The starting design is a 125-residue nanobody set against translation initiation factor IF-1, a small protein that helps begin protein synthesis. Every structure and every change in binding described here is a computational prediction, not an experimental observation.

Target sequence: MKDNVIVVEGEVIENLPNTLFKVKLFNSEKVILCYLSGKMRKNYIKILPGDKIRAEITPYDLNRGRIVYRI

Starting nanobody: QVQLVETGGGLVQPGGSLRLSCTASGFTAPNSYDNWVRQAPGKGLEWLSGIFTDTGNIYYADSVKGRFTISRDNAKNTLYLQMNSLQPDDTAVYFCAKIDIVRRGGTPVIKRMIWGQGTQVTVSS

The predicted pose of the binder on its target:
């Protein structure tokens, strides 16, 4: 059991300065602040409003996520 | 429909203790990451503690570590927060949040998040 990471999925609703994104989680009214993983940044992945993404959050900070995959 | 109800808030003197309860009713997923979060007047939400109901793994914010203890009674579907050594800056509305999960390869995946209505805690002389 790997409890140090929680996987979330959601839709990008807004791009913010400094390559940050507001993401509304599926099946929830919660919006979190996300950033791209290092791997996605190195591969020049572009994220736009409306994109569906998978992110990782920690149990310590449920308001910030690291985007690891574009669905 | 799932509802979370927090109880146990109130007025307490500095140095005092309170125990909050959060009872889930209605359909709930078998596994969740259950949390306590608070909001002080004029401030944003502050995460305090969480427990995975299947593994029992527990996490605390540094601000409450050593003073607050999270626990859960699975039979009663009730989450607890024991708060000791309370100070005026602990004054806030306290919410429970239940994050329903499904594990894929041992990794928790969120299915939904459910919030309670909150209970007021006031620490004042």
């Amino acid at each position: 059991m790997k409890d140090n990471v929680i996987v979330v999925e959601g839709e990008v609703i807004e791009n913010l300065p400094n390559t940050l994104f507001k993401v509304k989680l599926f099946n929830s009214e919660k919006v979190i602040l996300c950033y791209l993983s290092g791997k996605m940044r190195k591969n020049y992945i572009k994220i736009l409003p409306g994109d569906k993404i998978r992110a990782e959050i920690t149990p310590y900070d449920l308001n910030r996520g690291r985007i690891v995959y574009r669905i | 429909q799932v509802q979370l109800v927090e109880t146990g808030g109130g007025l307490v003197q500095p140095g005092g203790s309170l125990r909050l309860s959060c009872t889930a009713s209605g359909f709930t997923a078998p596994n969740s990451y259950d949390n306590w979060v608070r909001q002080a007047p004029g401030k944003g939400l502050e995460w305090l503690s969480g427990i995975f109901t299947d593994t029992g793994n527990i996490y605390y914010a540094d601000s409450v570590k050593g003073r607050f203890t999270i626990s859960r009674d699975n039979a009663k579907n009730t989450l607890y927060l024991q708060m000791n050594s309370l100070q005026p800056d602990d004054t806030a509305v306290y919410f429970c949040a239940k994050i329903d999960i499904v594990r894929r390869g041992g990794t928790p995946v969120i299915k939904r998040m459910i919030w309670g209505q909150g209970t007021q805690v006031t620490v004042s002389s």

Residues are numbered sequentially along each chain, not by an antibody scheme. The binder's CDR3 runs beside the target strand from Ile6 to Val8, with binder Pro108 and Ile110 making main-chain hydrogen bonds to target Val7. Tyr33 of CDR1 lies against target Ile6, Pro59 and Leu62, while binder Trp47 and Tyr59 meet target Tyr60. Near the target's N terminus, Asp3 is surrounded by binder Phe52, Thr55, Asn57 and Arg103. Each candidate is compared with the reference, the best design so far, which is initially this one.

## Candidate 1: Y33L

The CDR1 swap Y33L gives a predicted loss, and the starting design remains the reference. Tyr33 rests on target Ile6, Pro59 and Leu62 and hydrogen-bonds to the Pro59 backbone. With leucine, the binder cannot be placed reliably, so there are no new contacts to inspect. Leucine is hydrophobic but has neither the ring nor the hydroxyl, and either could be what it misses.

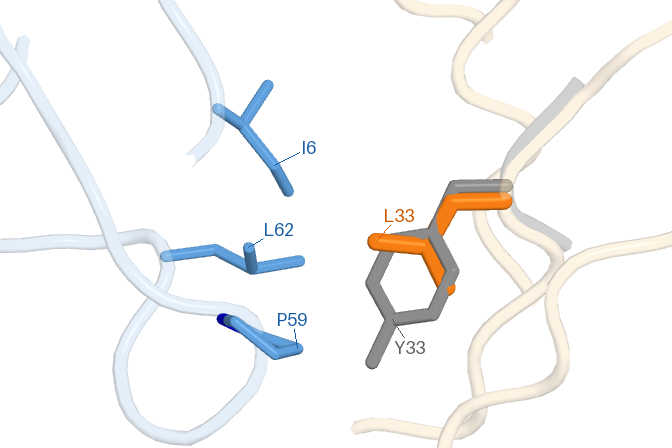
The Y33L swap beside target Ile6, Pro59 and Leu62, with the old side chain in gray, the new one in orange and target residues in blue. In every panel, a dashed line is a polar contact in that particular model; the discussion ignores those that don't recur across predictions.

## Candidate 2: K111L

With K111L in CDR3, the modelled interaction gets stronger, and this candidate becomes the reference. Lys111 only grazes target Phe26 and Asn27, and the leucine only grazes Asn27, so direct contacts do not explain the gain. Removing a flexible, charged side chain from the interface rim might help the loop settle, but that is conjecture.

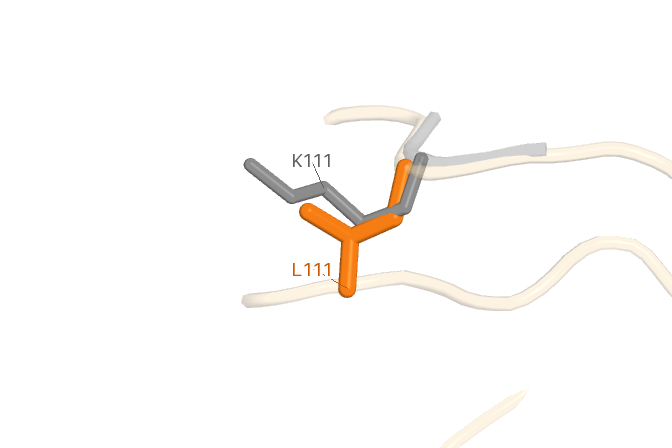
The K111L swap, with no target residue near enough to be drawn.

## Candidate 3: Y33A

Y33A makes a much poorer predicted binder and is set aside. In the reference, binder Tyr33 covers target Ile6 and Pro59 and retains its hydrogen bond to the Pro59 backbone. The alanine variant has no dependable binding geometry. A methyl group can neither span those residues nor offer that bond, so it presumably leaves a gap between the target's strand and loop.

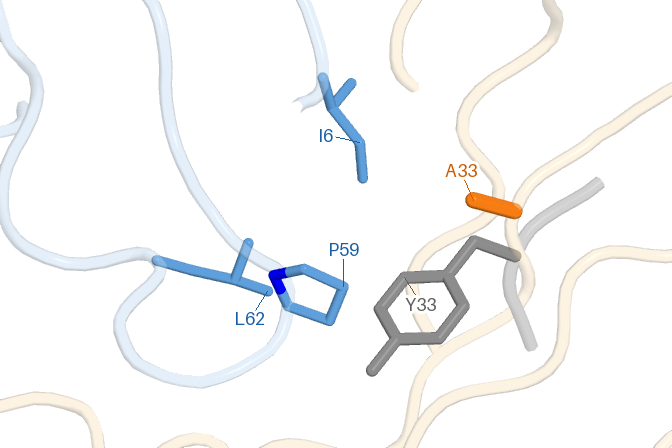
The Y33A swap with target Ile6, Pro59 and Leu62.

## Candidate 4: P108I

A large predicted loss follows from P108I in CDR3, so proline stays. Binder Pro108 sits against target Val5 and Ile6 while its backbone pairs with Val7. How the isoleucine variant would dock is uncertain. Both side chains are nonpolar, which suggests that shape matters here: the proline ring restricts the backbone and may hold it ready to pair with the target strand.

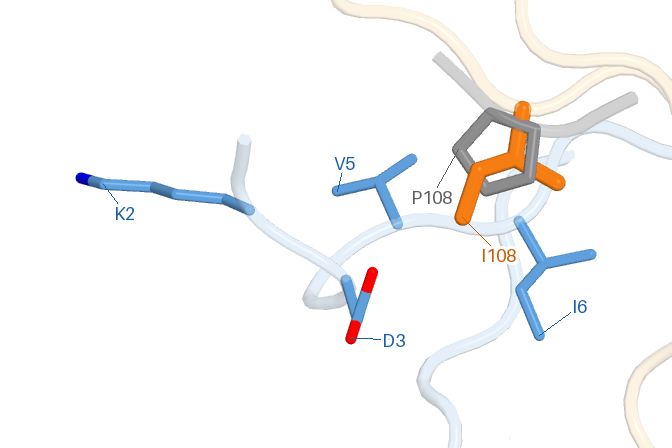
The P108I swap near target Lys2, Asp3, Val5 and Ile6.

## Candidate 5: I99L

I99L, near the start of CDR3, brings a predicted gain and joins K111L in the reference. Ile99 scarcely reaches target Leu62, whereas leucine packs against it. Moving the branch point one carbon outward probably puts the hydrophobic bulk closer to its partner. Elsewhere, binder Leu111 gains a backbone hydrogen bond to target Asn27 and binder Met113 meets target Leu25, while binder Tyr59 loses its bond to the target's Asp3 backbone. The benefit may therefore extend beyond the swapped residue.

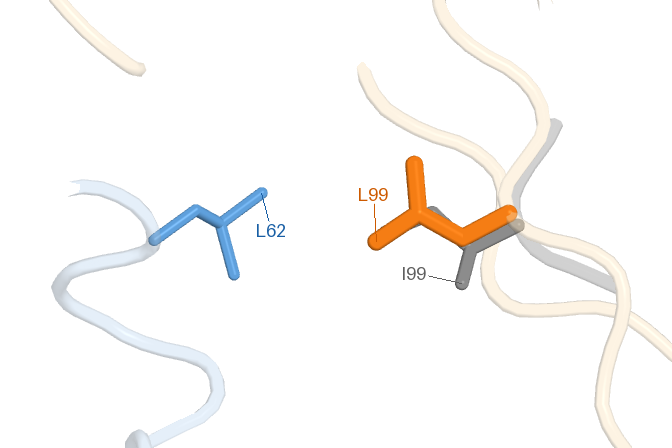
The I99L swap opposite target Leu62.

## Candidate 6: Y33L

Repeating Y33L on the updated reference makes the modelled interaction much weaker, and tyrosine is retained. This time the new contacts can be read: leucine just brushes target Ile6, giving up the tyrosine's packing on Ile6 and Pro59 and its hydrogen bond to the Pro59 backbone. Binder Trp47 picks up a bond to that backbone and binder Trp115 reaches target Lys30, but these do not compensate. Position 33 appears to need the reach of a ring, perhaps with its hydroxyl too.

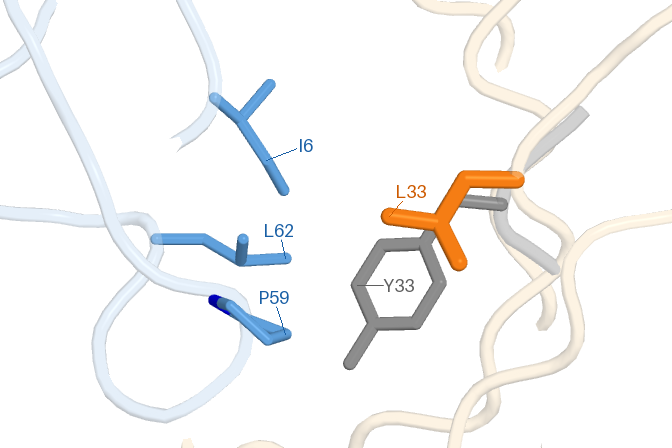
The Y33L swap alongside target Ile6, Pro59 and Leu62.

## Candidate 7: F52A

The CDR2 swap F52A produces a large predicted loss and is dropped. Binder Phe52 lies over target Asp3 and Ile6, and without its ring no trustworthy arrangement of the complex emerges. Target Ile6 also contacts binder Tyr33, Pro108 and Ile110, so alanine probably opens one wall of a hydrophobic enclosure built from all three CDRs.

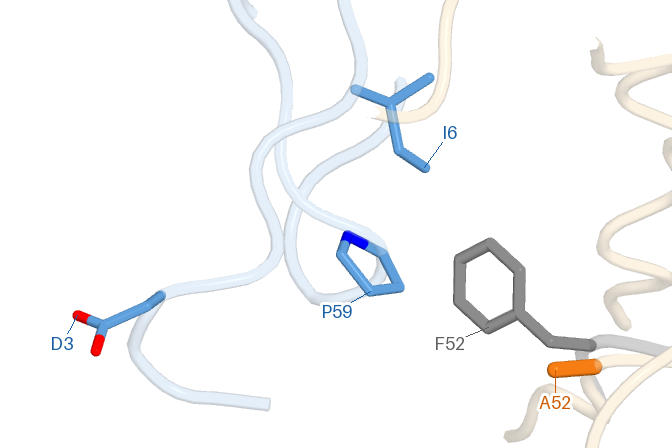
The F52A swap with target Asp3, Ile6 and Pro59.

## Candidate 8: L99M

L99M leaves predicted binding essentially unchanged, so the reference keeps leucine. Methionine contacts target Leu62 just as leucine does. Binder Tyr33 also gains contact with that residue, and binder Pro108 with target Val5, without a net benefit. This CDR3 position seems content with either hydrophobic side chain.

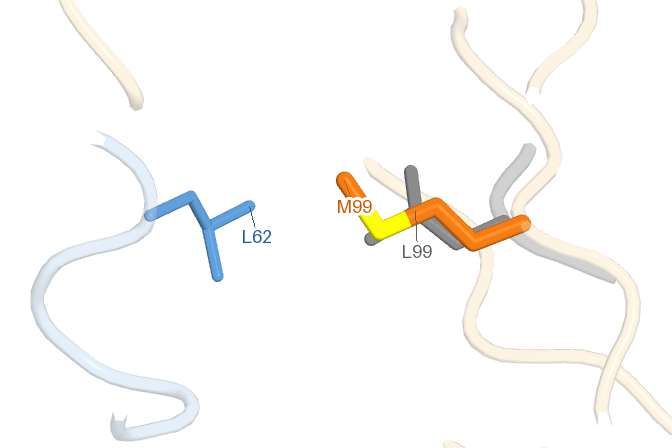
The L99M swap next to target Leu62.

## Candidate 9: G105H

With G105H in CDR3, the candidate is neither a better nor a poorer predicted binder, and glycine stays. Gly105 skims target Lys2, and the histidine finds no consistent partner. Binder Pro108 gains packing with target Val5, while binder Leu99 loses it with target Leu62. The ring is probably tolerated because it lies outside the interface.

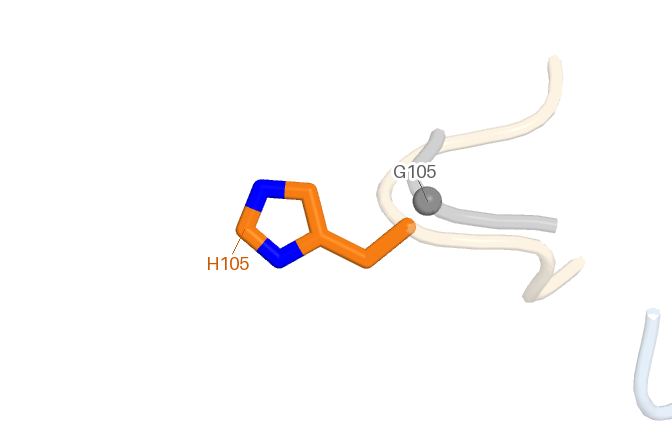
The G105H swap, with no target residue close enough to appear.

## Candidate 10: Y59E

The modelled interaction gets weaker with Y59E in CDR2, and the swap is not kept. Binder Tyr59 lies against both Pro59 and Tyr60 of the target, whereas glutamate holds only Tyr60. Binder Asn57 also loses its packing on target Asp3, and new contacts from binder Trp47, Met113 and Trp115 do not redress the balance. An aromatic face likely suits the target's two rings better than a carboxylate, which prefers to stay hydrated.

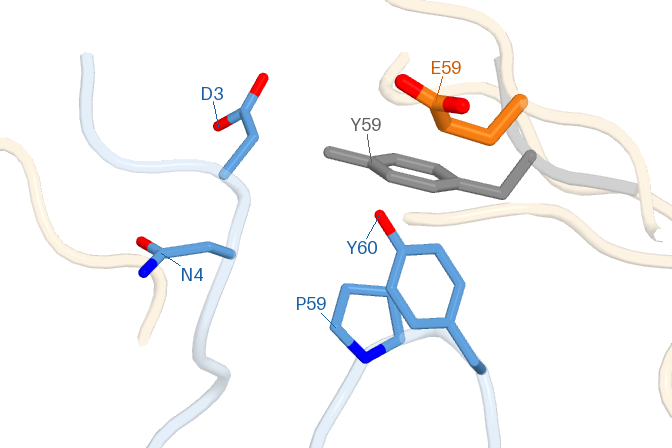
The Y59E swap among target Asp3, Asn4, Pro59 and Tyr60.

## Candidate 11: R112P

R112P in CDR3 yields a far poorer predicted binder, leaving the reference as it is. Binder Arg112 leans on target Asn27, but the proline variant's placement is too uncertain to assign contacts. Proline removes the long side chain, takes away a backbone NH and constrains the chain. That could disturb the neighbouring backbone hydrogen bond from binder Leu111 to target Asn27.

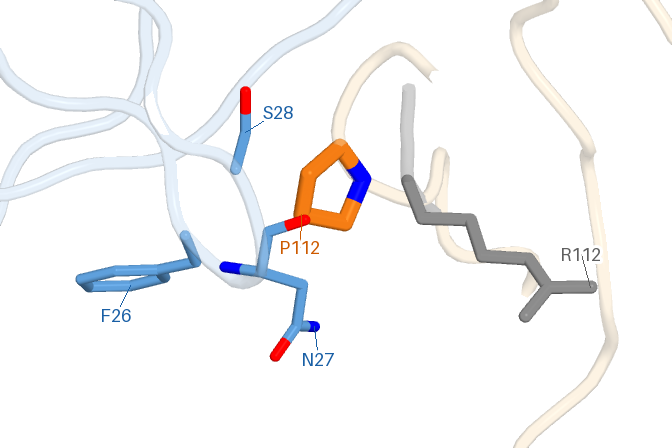
The R112P variant laid onto the reference's pose, with target Phe26, Asn27 and Ser28.

## Candidate 12: I110V

I110V in CDR3 makes a better predicted binder, and the reference now carries it with K111L and I99L. Valine preserves the main-chain hydrogen bond to target Val7 and the packing on Val8, but gives up isoleucine's contact with Ile6. Meanwhile binder Asn35 meets target Leu62, binder Trp115 meets target Lys30, and binder Asn57 stops packing on target Asp3. The local contacts alone do not explain the gain. Possibly the smaller side chain, still β-branched and suited to a strand, lets other parts of the binder sit closer.

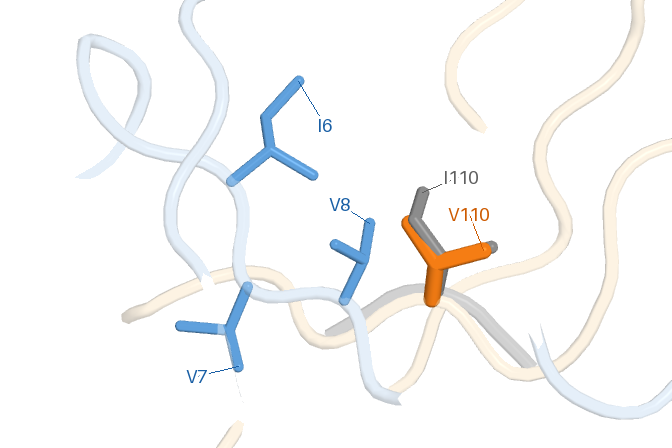
The I110V swap along target Ile6, Val7 and Val8.

## Candidate 13: N35Q

N35Q in CDR1 causes a large predicted loss, so asparagine remains. Binder Asn35 sits against target Leu62, yet the longer glutamine hardly contacts it. Binder Leu99, Arg112 and Trp115 also lose their packing on target Leu62, Asn27 and Lys30, respectively, although binder Thr55 gains some on target Asp3. Such scattered losses suggest that the extra methylene does not fit and shifts the binder on the target.

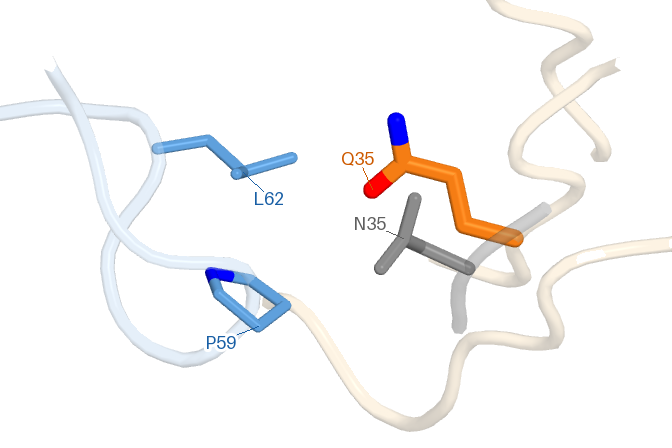
The N35Q swap near target Pro59 and Leu62.

## Candidate 14: G106D

The CDR3 swap G106D has no appreciable effect on the modelled interaction and is not carried forward. Glycine makes only glancing contact with target Lys2. Aspartate packs against target Met1 and Lys2 and forms a main-chain hydrogen bond with Lys2, while binder Trp47 gains contact with target Leu62. Chain ends are often mobile, so the cost of ordering this one may offset the added contacts.

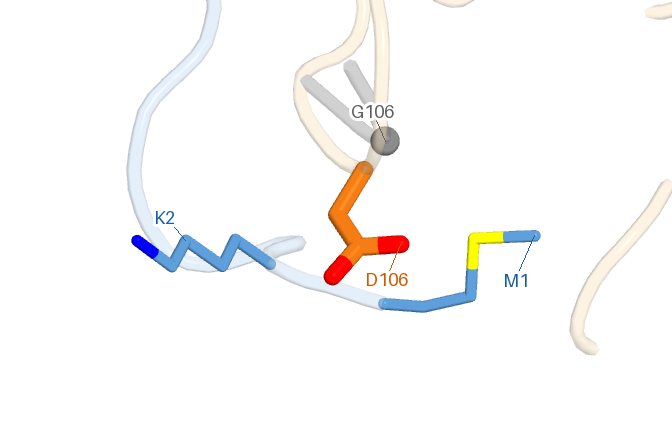
The G106D swap beside target Met1 and Lys2.

## Candidate 15: V110K

With V110K, the modelled interaction becomes far weaker, and valine is kept. Binder Val110 pairs with the backbone of target Val7 and rests its side chain on Val8. The lysine variant settles into no well-defined complex. A long, charged side chain would plausibly be costly to bury in a nonpolar site that accepts both isoleucine and valine.

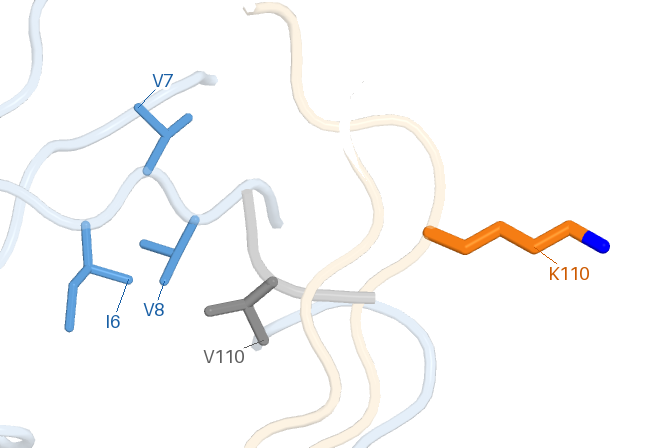
The V110K variant superimposed on the reference's pose, with target Ile6, Val7 and Val8.

## Candidate 16: T55N

Predicted binding holds about level with T55N in CDR2, so the reference retains threonine. Both side chains hydrogen-bond to target Asp3, and binder Tyr59 adds a bond to the same residue in the variant. A hydroxyl and an amide can each donate to a carboxylate, which probably makes them interchangeable here.

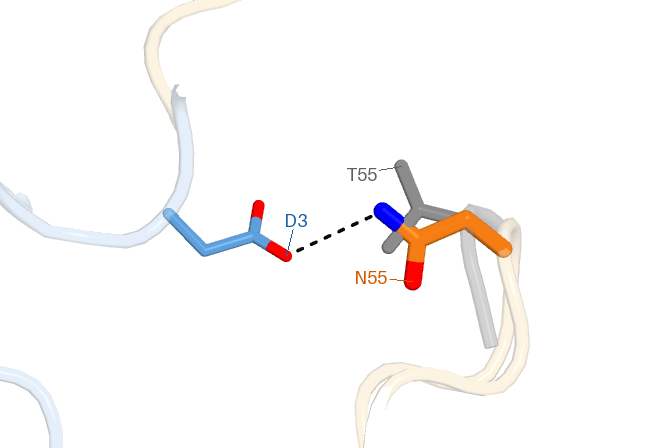
The T55N swap facing target Asp3.

## Candidate 17: M113L

M113L in CDR3 gives neither a clear predicted gain nor a loss, and methionine stays. Binder Met113 contacts target Leu25 and Lys30 and makes a backbone hydrogen bond to Ser28, while leucine keeps only the Lys30 contact. Binder Asn35, Leu99 and Trp115 also lose packing, as binder Trp47 gains it on target Leu62 and binder Thr55 on target Asp3. The contacts do not readily explain why so much rearrangement costs so little.

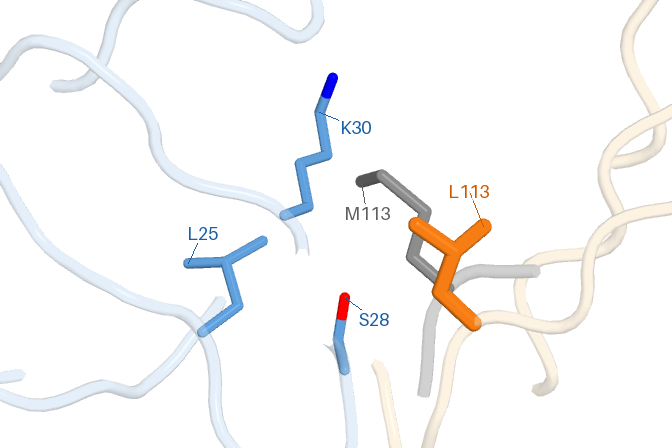
The M113L swap with target Leu25, Ser28 and Lys30.

## The resulting design

The best design overall is candidate 12, which combines I99L, I110V and K111L, all in CDR3. It is a far better predicted binder than the start, and its interface is modelled with confidence.

Final sequence: QVQLVETGGGLVQPGGSLRLSCTASGFTAPNSYDNWVRQAPGKGLEWLSGIFTDTGNIYYADSVKGRFTISRDNAKNTLYLQMNSLQPDDTAVYFCAKLDIVRRGGTPVVLRMIWGQGTQVTVSS

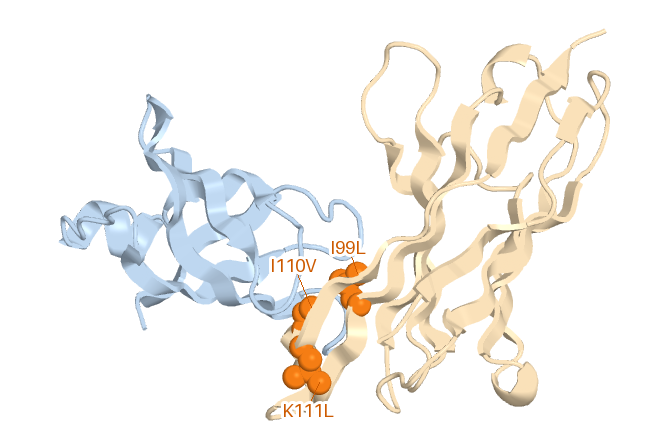
The whole final complex, with the target in pale blue, the binder in pale orange and the side chains that differ from the start as orange spheres.

## What the predictions favor

The predictions favor aromatic side chains over the target's Ile6 and its Pro59–Tyr60 loop. Binder Tyr33, Phe52 and Tyr59 supply them, with framework Trp47 alongside. Along the target strand, the preferred CDR3 pairs its backbone with target Val7, using proline at 108 and a compact nonpolar residue at 110, where valine outdoes isoleucine. Opposite target Leu62, binder position 99 does best with leucine or methionine, and position 35 with asparagine rather than glutamine.

Target Asp3 is met by binder Arg103 and by hydrogen-bonding side chains at 55 and 57, with threonine or asparagine serving at 55. Beside the target's Asn27 loop, leucine is preferred to lysine at binder position 111, while 113 accepts methionine or leucine. The swaps tried at binder glycines 105 and 106 offer no predicted advantage, even when they add contacts.

The changes to avoid, on these predictions, are shrinking the binder's aromatics at 33 and 52, placing glutamate at 59 or lysine at 110, lengthening residue 35, and altering the constraints on the CDR3 backbone by removing proline at 108 or introducing it at 112.